# Antibody Fv mutations against a STAS protein

The target is the sulfate transporter/antisigma-factor antagonist STAS from Bacillota.

Target sequence: MLNIKTERQKGKISFSLSGQFDMGTADILEDAVENEDLTGVQSIAFVLSKLEFIDSTGIGELIKYYRKFAGQGITMELINENPEIEEVLELIGVREIMAEN

Starting Fv, with heavy (HC) and light (LC) chains each numbered sequentially: VH: DVQLQESGPSLVKPSQTLSLTCSVTGDSVSRKLWSWIRKFPGNRLEYMGYVYYDGRTYYNPSLKSRISITRDTSKNQYYLDLNSVTTEDTATYYCANGGLQYWGQGTLVTVSA VL: DIVLTQSPATLSVTPGNSVSLSCRASQSILFLLHWYQQKSHESPRLLIKAADTRASGIPSRFSGSGSGTDFTLSINSVETEDFGMYFCQQMASPPLTFGGGTKLEIK

The two are predicted to dock like this:
Amino acid sequence: MLNIKTERQKGKISFSLSGQFDMGTADILEDAVENEDLTGVQSIAFVLSKLEFIDSTGIGELIKYYRKFAGQGITMELINENPEIEEVLELIGVREIMAEN
Amino acid sequence: DVQLQESGPSLVKPSQTLSLTCSVTGDSVSRKLWSWIRKFPGNRLEYMGYVYYDGRTYYNPSLKSRISITRDTSKNQYYLDLNSVTTEDTATYYCANGGLQYWGQGTLVTVSA
Amino acid sequence: DIVLTQSPATLSVTPGNSVSLSCRASQSILFLLHWYQQKSHESPRLLIKAADTRASGIPSRFSGSGSGTDFTLSINSVETEDFGMYFCQQMASPPLTFGGGTKLEIK
Repeated sequence: MLNIKTERQKGKISFSLSGQFDMGTADILEDAVENEDLTGVQSIAFVLSKLEFIDSTGIGELIKYYRKFAGQGITMELINENPEIEEVLELIGVREIMAEN
Repeated sequence: DVQLQESGPSLVKPSQTLSLTCSVTGDSVSRKLWSWIRKFPGNRLEYMGYVYYDGRTYYNPSLKSRISITRDTSKNQYYLDLNSVTTEDTATYYCANGGLQYWGQGTLVTVSA
Repeated sequence: DIVLTQSPATLSVTPGNSVSLSCRASQSILFLLHWYQQKSHESPRLLIKAADTRASGIPSRFSGSGSGTDFTLSINSVETEDFGMYFCQQMASPPLTFGGGTKLEIK
């Protein structure tokens, strides 16, 4: 199961993900993001440090949100201290996909 | 910028171990994920495996019993060992970073009696 | 393993014309597909990340599209420097796999 803790500060929103981020739980993140008013938001962070698992669907969701927020002028960050999750991000090249050209 | 350079023998005899070195500049092999890829005659590319900074490895199942990827953080290098080679292992070997954005120039290794 | 099938195997084009290269996956990979260019005696060069995002320094005449199983690399107004091999590569499931390539050559 995926759990999301949402924290909002001046111009910034943070979504902290824990548990399983996969095909069966991707809609939970979608609902959490859709419940937030992005008016005036300058940056969004996804905190992955407490994820236990992520698959290709979860990775795809992160890249989809990066593209969406970039189109809206919103900076997106992936914050992660879990080395197992970071290994998947590095293998796929997620951070390179999200790096500014 | 990250740069990678392969080095090693260009000719290896069947049944021997193919050993290659990747020298990395602009980043550290003690961080991140580092890969080996090869390209066969006929333009077929094969992802061989990687070593992660904490020593964990992944090997393509097609090579699992024959492949070893290691590193030397003091030299900022990582290595490929492929055991019991045959002529079917003749290929150009590339090292690359985890996302396959930065590649070495490649080194052709011919396996021949 | 996820099989990537590229077509055509060879594509002959007159410079100035536009082309499209196809990559089809054996199962859905969402949009987790890269495109690479490889010229003779060079290493692969990343062109397109995640189906449709140009890598740094890649000219705007290159574009990518598709999701699921069907992907396209488009080159508008092909230039002489564009001739060479093009590979797709999936990053959805280990082992990472590549397509068989499309050779782009002068007509």

All structures and effects described here come from computation, and none has been measured experimentally.

## 1. HC position 52

With aspartate in place of HC Tyr52, in CDR-H2, the Fv is less likely to bind, by the model. The tyrosine rests against target Glu87 and hydrogen-bonds to the backbone of Pro83 and Glu87, whereas the variant cannot be placed reliably. Exchanging a broad ring for a short, negative side chain probably suits this acidic helix poorly. The starting design remains the parent sequence.

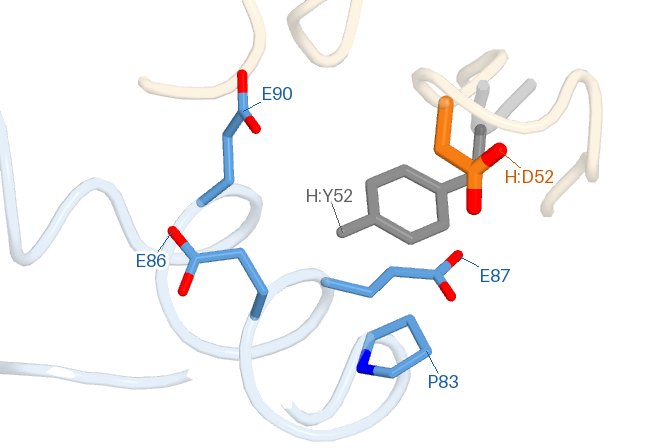
Aspartate in place of HC Tyr52 near target Pro83, Glu86, Glu87 and Glu90, with the old side chain gray, the new one orange and target residues blue. Each close-up shows one of several predicted models, with close polar atoms joined by dashes; some don't hold up in repeat predictions, and the text doesn't count them.

## 2. LC positions 32 and 96

Methionine in place of LC Leu32 (CDR-L1) and phenylalanine in place of LC Leu96 (CDR-L3) together lower the predicted likelihood of binding. The leucines touch target Ser56 and Leu91, respectively. Both replacements stay nonpolar but change shape, and either might disturb the fit, although the variant's position is too uncertain to tell. Both leucines stay.

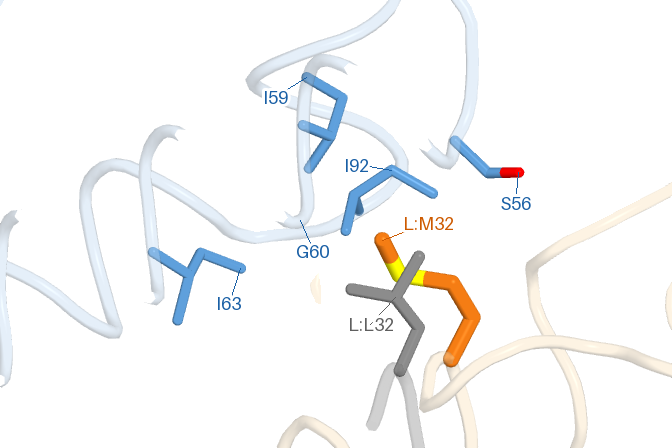
Methionine in place of LC Leu32, with target Ser56, Ile59, Gly60, Ile63 and Ile92.

## 3. HC position 54

Threonine in place of HC Asp54, in CDR-H2, makes binding much more likely, by the model. The aspartate has no consistent contact with the target, and the threonine only grazes target Pro83, so contacts hardly explain the gain. A plausible reason is the removal of a negative charge from a loop facing several target glutamates. This variant becomes the parent sequence.

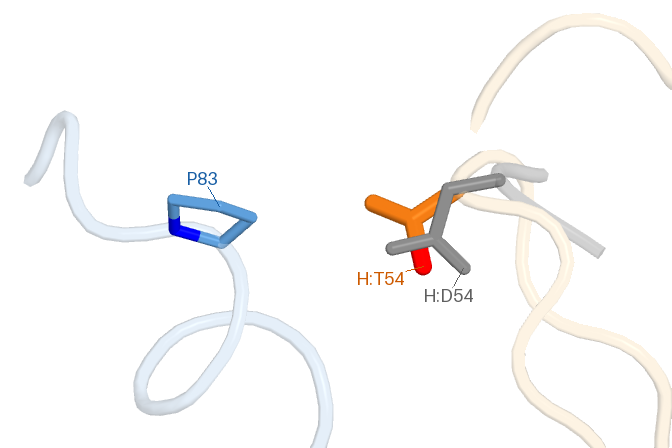
Threonine in place of HC Asp54, with target Pro83.

## 4. HC position 53 and LC position 34

This step puts isoleucine in place of HC Tyr53 (CDR-H2) and methionine in place of LC His34 (CDR-L1), and the model finds the Fv much less likely to bind. In the parent, the tyrosine brushes target Pro83 and the histidine lies against Ile97. No dependable arrangement emerges for the variant, leaving it unclear which lost ring matters. Neither mutation is kept.

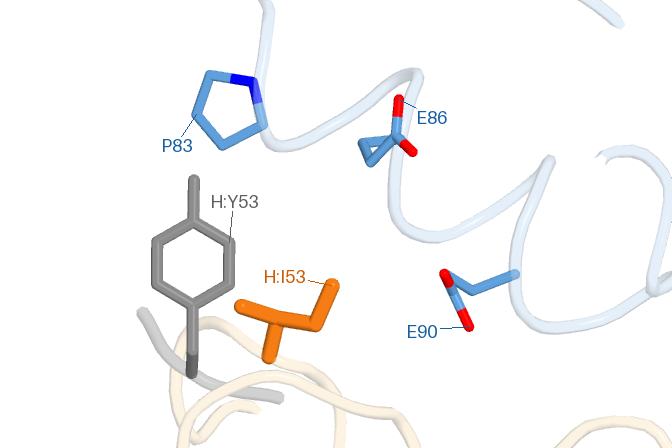
Isoleucine in place of HC Tyr53, with target Pro83, Glu86 and Glu90.

## 5. HC position 52 and LC position 96

Binding is predicted to be less likely with glycine in place of HC Tyr52 and methionine in place of LC Leu96. Methionine preserves the contact with target Leu91, but glycine gives up the tyrosine's hydrogen bonds and packing and scarcely reaches Glu87.

The surroundings also adjust. HC Tyr53 settles against target Pro83 and Glu87, HC Tyr50 loses Glu87, and HC Arg56 switches its salt bridge from Glu87 to Glu84. These changes point to the missing ring, though the step does not isolate it. The parent sequence is unchanged.

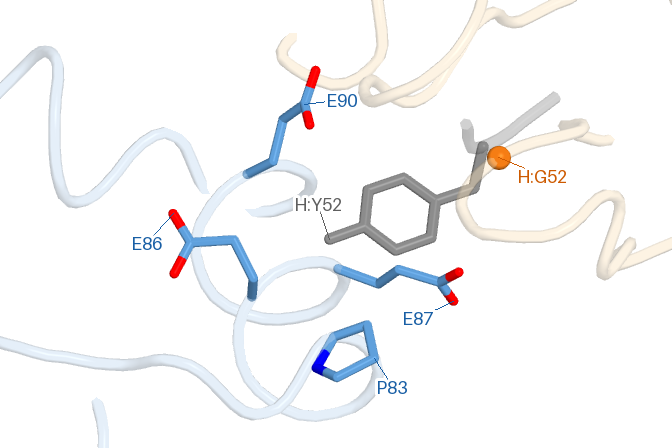
Glycine in place of HC Tyr52, with target Pro83, Glu86, Glu87 and Glu90.

## 6. HC position 99 and LC position 96

An Fv with aspartate in place of HC Gly99 (CDR-H3) and isoleucine in place of LC Leu96 is much less likely to bind, by the model. The glycine's backbone hydrogen bond to the backbone of target Glu90 disappears. The aspartate instead meets target Gly93 and Glu96, bringing negative charges together, which probably contributes to the decline.

Isoleucine still touches target Leu91. Elsewhere, LC Phe31 loses target Ile63, LC His34 trades its Ile97 contact for a hydrogen bond to the Ile92 backbone, and LC Leu30 gains Thr57. Both mutations are discarded.

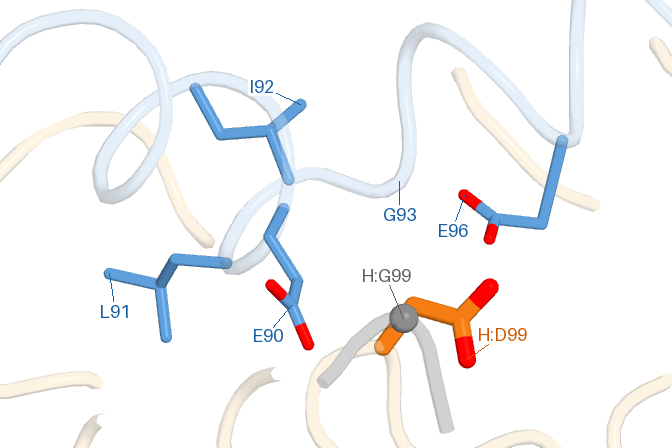
Aspartate in place of HC Gly99, with target Glu90, Leu91, Ile92, Gly93 and Glu96.

## 7. HC position 52

With phenylalanine in place of HC Tyr52, the model rates the Fv more likely to bind. The ring loses the hydroxyl's hydrogen bonds and the contact with target Pro83, and now lies across Glu86, Glu87 and Glu90. HC Leu33 also loses its backbone hydrogen bond to Glu90.

Glutamate has nonpolar carbons beneath its charged tip, and covering these may be worth more than the lost bonds. That reading fits the earlier aspartate and glycine variants, which both lack a ring. Phe52 joins the parent sequence.

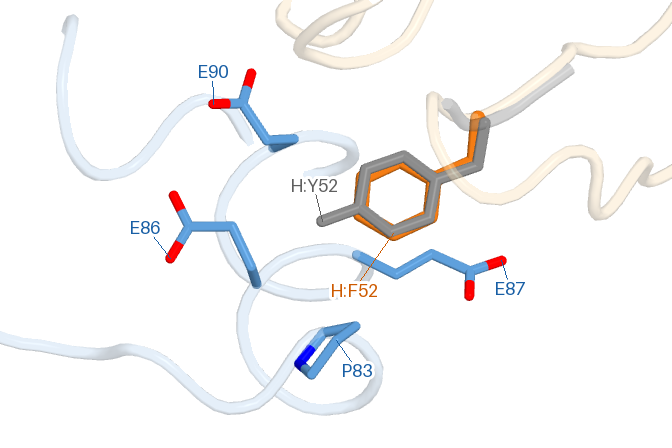
Phenylalanine in place of HC Tyr52, with target Pro83, Glu86, Glu87 and Glu90.

## 8. HC position 33 and LC position 53

Tyrosine in place of HC Leu33 (CDR-H1), combined with valine in place of LC Thr53 (CDR-L2), leaves the Fv much less likely to bind, by the model. The leucine sits against target Glu90 and Leu91, while the threonine lightly touches Arg67. Tyrosine could crowd the first site and valine removes a hydroxyl from the second, but the variant has no reliable placement to support either explanation. The parent sequence stands.

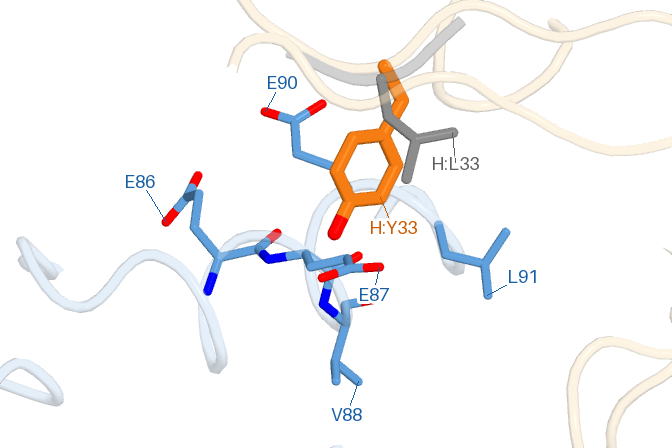
Tyrosine in place of HC Leu33, overlaid on the earlier design's pose, with target Glu86, Glu87, Val88, Glu90 and Leu91.

## 9. HC positions 32 and 50

Asparagine in place of HC Lys32 (CDR-H1) and arginine in place of HC Tyr50 (CDR-H2) sharply reduce the modelled chance of binding. The lysine contacts target Glu90, and the tyrosine hydrogen-bonds to Glu87 while covering both Glu87 and Leu91. Arginine complements glutamate in charge but may be a poor substitute for a ring beside leucine. The variant's pose is unresolved, and neither mutation is retained.

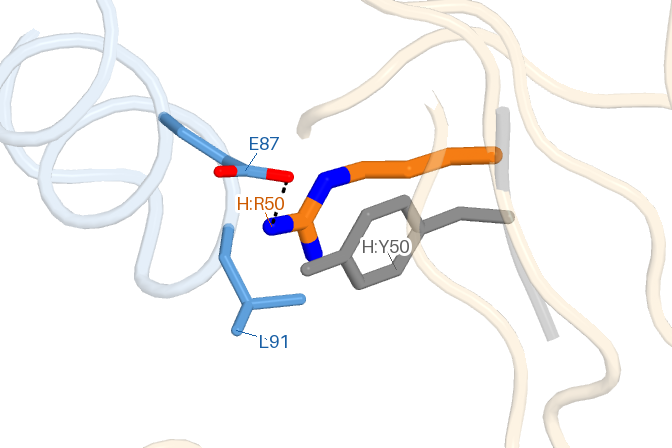
Arginine in place of HC Tyr50, with target Glu87 and Leu91.

## 10. HC position 52 and LC position 30

Given lysine in place of HC Phe52 and tyrosine in place of LC Leu30 (CDR-L1), the Fv is predicted to be much less likely to bind. The parent's phenylalanine spans target Glu86, Glu87 and Glu90, and its leucine just reaches Ser56 and Thr57. The model cannot settle on a pose for the variant. The result is consistent with position 52 needing a ring more than a positive charge, although the bulkier LC residue may share responsibility. The parent sequence is kept.

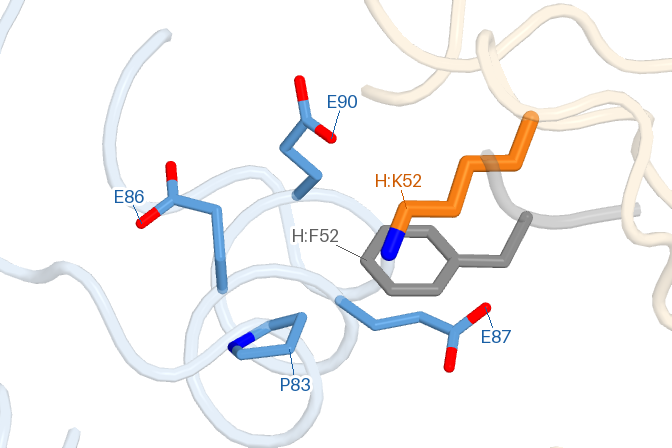
Lysine in place of HC Phe52, with target Pro83, Glu86, Glu87 and Glu90.

## 11. HC position 33 and LC position 53

With serine in place of HC Leu33 and isoleucine in place of LC Thr53, binding becomes much less likely, by the model. Serine hydrogen-bonds to target Glu90 through both backbone and side chain, but gives up the leucine's packing on Glu90 and Leu91. Isoleucine lies more fully against Arg67 than threonine does.

Meanwhile, HC Lys32 and HC Gly99 lose their contacts with target Glu90, and HC Arg56 no longer rests against Glu87. The new interactions apparently fail to offset these losses, and the pair is dropped.

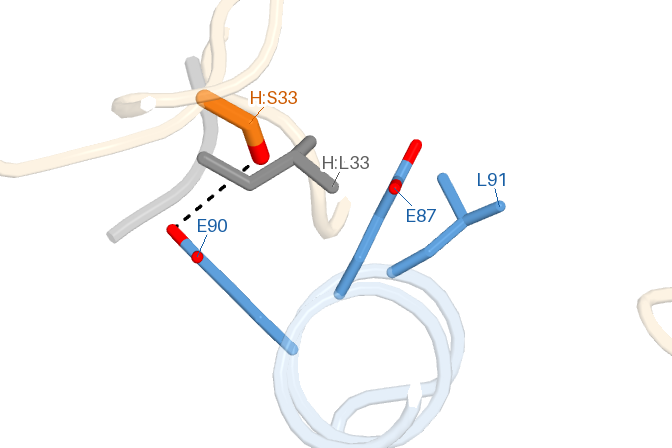
Serine in place of HC Leu33, with target Glu87, Glu90 and Leu91.

## 12. HC position 32

Glycine in place of HC Lys32 leaves the Fv about as likely to bind as before, by the model. The lysine's contact with target Glu90 shrinks to a faint touch, suggesting that this side chain contributes little. By inference, arginine at HC position 50 is the likelier cause of the decline in step 9. The parent sequence retains Lys32.

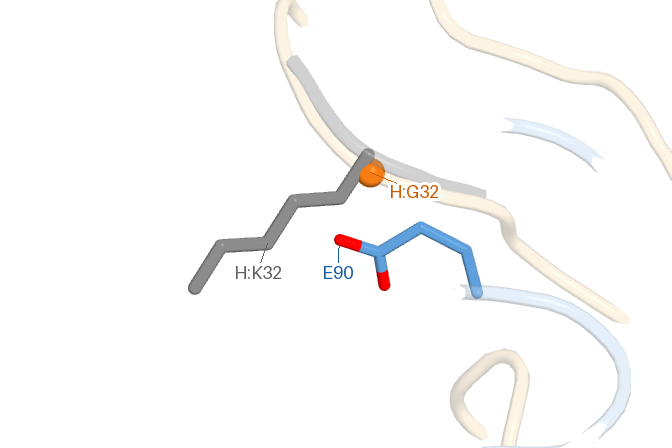
Glycine in place of HC Lys32, with target Glu90.

## 13. HC position 33 and LC position 31

The model finds binding much less likely with phenylalanine in place of HC Leu33 and tyrosine in place of LC Phe31 (CDR-L1). HC Phe33 keeps the contacts with target Glu90 and Leu91. LC Tyr31 keeps those with Gly60, Ile63 and Arg67 and adds hydrogen bonds to the backbone of Gly60 and Lys64.

LC Met91 and LC Pro94 also gain contacts with target Gly93 and Leu91, respectively. However, HC Lys32 and HC Gly99 again lose Glu90, so the added bulk may displace the HC loops. Neither mutation carries forward.

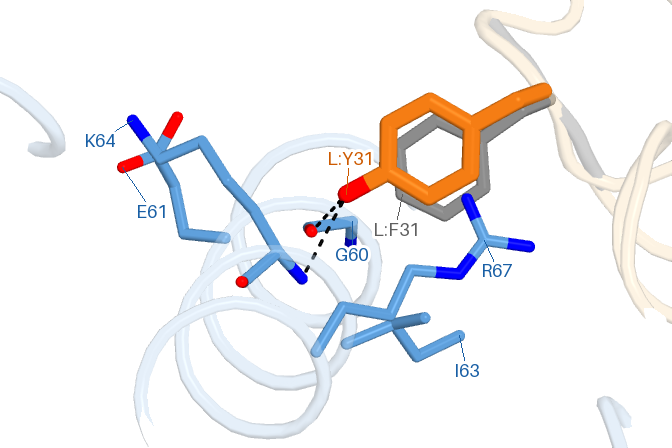
Tyrosine in place of LC Phe31, with target Gly60, Glu61, Ile63, Lys64 and Arg67.

## 14. LC position 32

Serine in place of LC Leu32 makes the Fv less likely to bind, by the model. Leucine packs against target Ser56, whereas serine only skims Ile59, Gly60 and Ile63. A small polar side chain probably covers this largely nonpolar helix face poorly, and the methionine variant in step 2 hints that shape may also matter. Leu32 stays in the parent sequence.

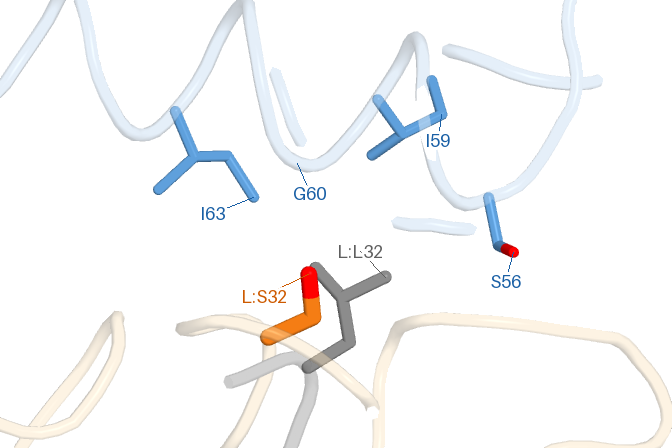
Serine in place of LC Leu32, with target Ser56, Ile59, Gly60 and Ile63.

## 15. HC position 33 and LC position 31

Methionine in place of HC Leu33 and leucine in place of LC Phe31 leave the predicted likelihood of binding essentially unchanged. Methionine retains target Glu90 and Leu91, reaches Glu87, and makes a backbone hydrogen bond to Glu90. The LC leucine keeps Ile63 and meets Lys64 while releasing Gly60 and Arg67. Both sites appear to tolerate a medium-sized nonpolar residue, though opposing effects could cancel. The parent sequence is not replaced.

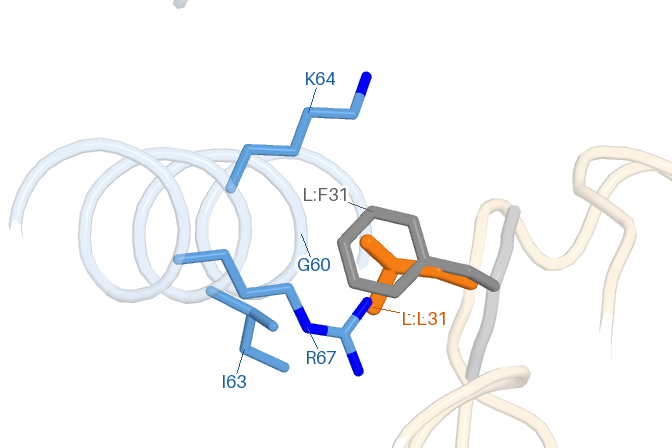
Leucine in place of LC Phe31, with target Gly60, Ile63, Lys64 and Arg67.

## 16. LC positions 52 and 53

With glutamate in place of LC Asp52 and serine in place of LC Thr53, both in CDR-L2, the Fv is more likely to bind, by the model. The longer glutamate preserves the salt bridge to target Arg67 and also lies along its side chain. Serine turns threonine's marginal contact into a hydrogen bond with Arg67, and the backbone of framework residue LC Lys49 gains one too. This fuller engagement of the arginine plausibly explains the gain, and both mutations enter the parent sequence.

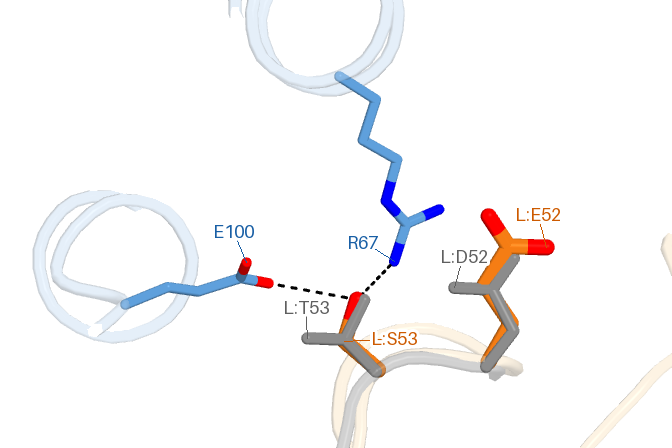
Glutamate in place of LC Asp52 and serine in place of LC Thr53, with target Arg67 and Glu100.

## 17. LC positions 31 and 94

Isoleucine in place of LC Phe31 and leucine in place of LC Pro94 (CDR-L3) together make binding more likely, by the model. Isoleucine keeps target Ile63 but gives up Gly60 and Lys64, and LC Ala50 now reaches Ile63 as well. Leucine packs against target Leu91, which proline only brushes. A closer fit between nonpolar side chains may account for the gain, although neither mutation is tested alone. Both are kept.

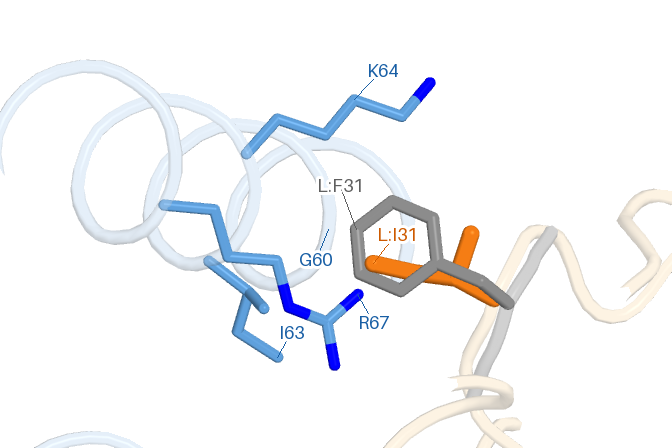
Isoleucine in place of LC Phe31, with target Gly60, Ile63, Lys64 and Arg67.

## Final design and target preferences

The best design combines HC Phe52 and Thr54 with LC Ile31, Glu52, Ser53 and Leu94. By the model, it is much more likely to bind than the starting Fv, and its interface is predicted with confidence.

Final sequence: VH: DVQLQESGPSLVKPSQTLSLTCSVTGDSVSRKLWSWIRKFPGNRLEYMGYVFYTGRTYYNPSLKSRISITRDTSKNQYYLDLNSVTTEDTATYYCANGGLQYWGQGTLVTVSA VL: DIVLTQSPATLSVTPGNSVSLSCRASQSILILLHWYQQKSHESPRLLIKAAESRASGIPSRFSGSGSGTDFTLSINSVETEDFGMYFCQQMASLPLTFGGGTKLEIK

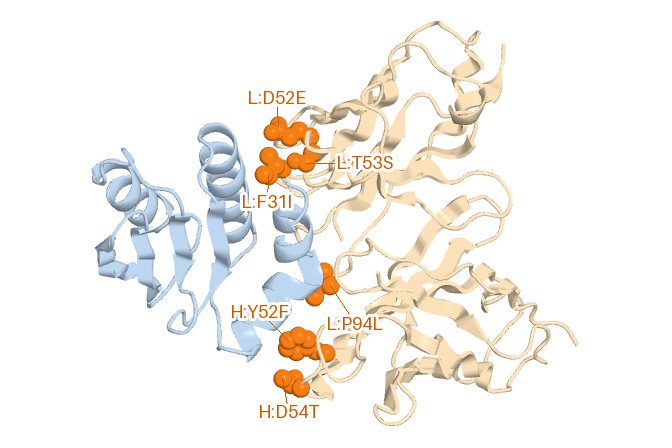
The whole final complex, with the target pale blue, the Fv pale orange and side chains that differ from the start as orange spheres.

Along the helix bearing target Glu86, Glu87 and Glu90, the predictions favor phenylalanine at HC 52 and neutral threonine at HC 54. HC Tyr50 and HC Arg56 supply a hydrogen bond and a salt bridge to Glu87, and HC Gly99 bonds to the Glu90 backbone.

Around the target's nonpolar residues, they favor medium-sized aliphatic side chains. Leucines at HC 33, LC 94 and LC 96 surround target Leu91, while LC Ile31 meets Ile63 and LC Leu32 covers nearby Ser56. LC Met91 and LC His34 contact target Ile92 and Ile97, respectively. At target Arg67, the preferred pairing is glutamate at LC 52 with serine at LC 53.

The predictions disfavor aspartate at HC 52 or 54, and serine at LC 32. On weaker evidence from paired mutations, they also argue against aspartate at HC 99, an aromatic residue or serine at HC 33, and exchanging the rings at HC 50 or 52 for positive charges. Extra hydrogen bonds alone do not raise the predicted chance of binding when the surrounding fit is lost.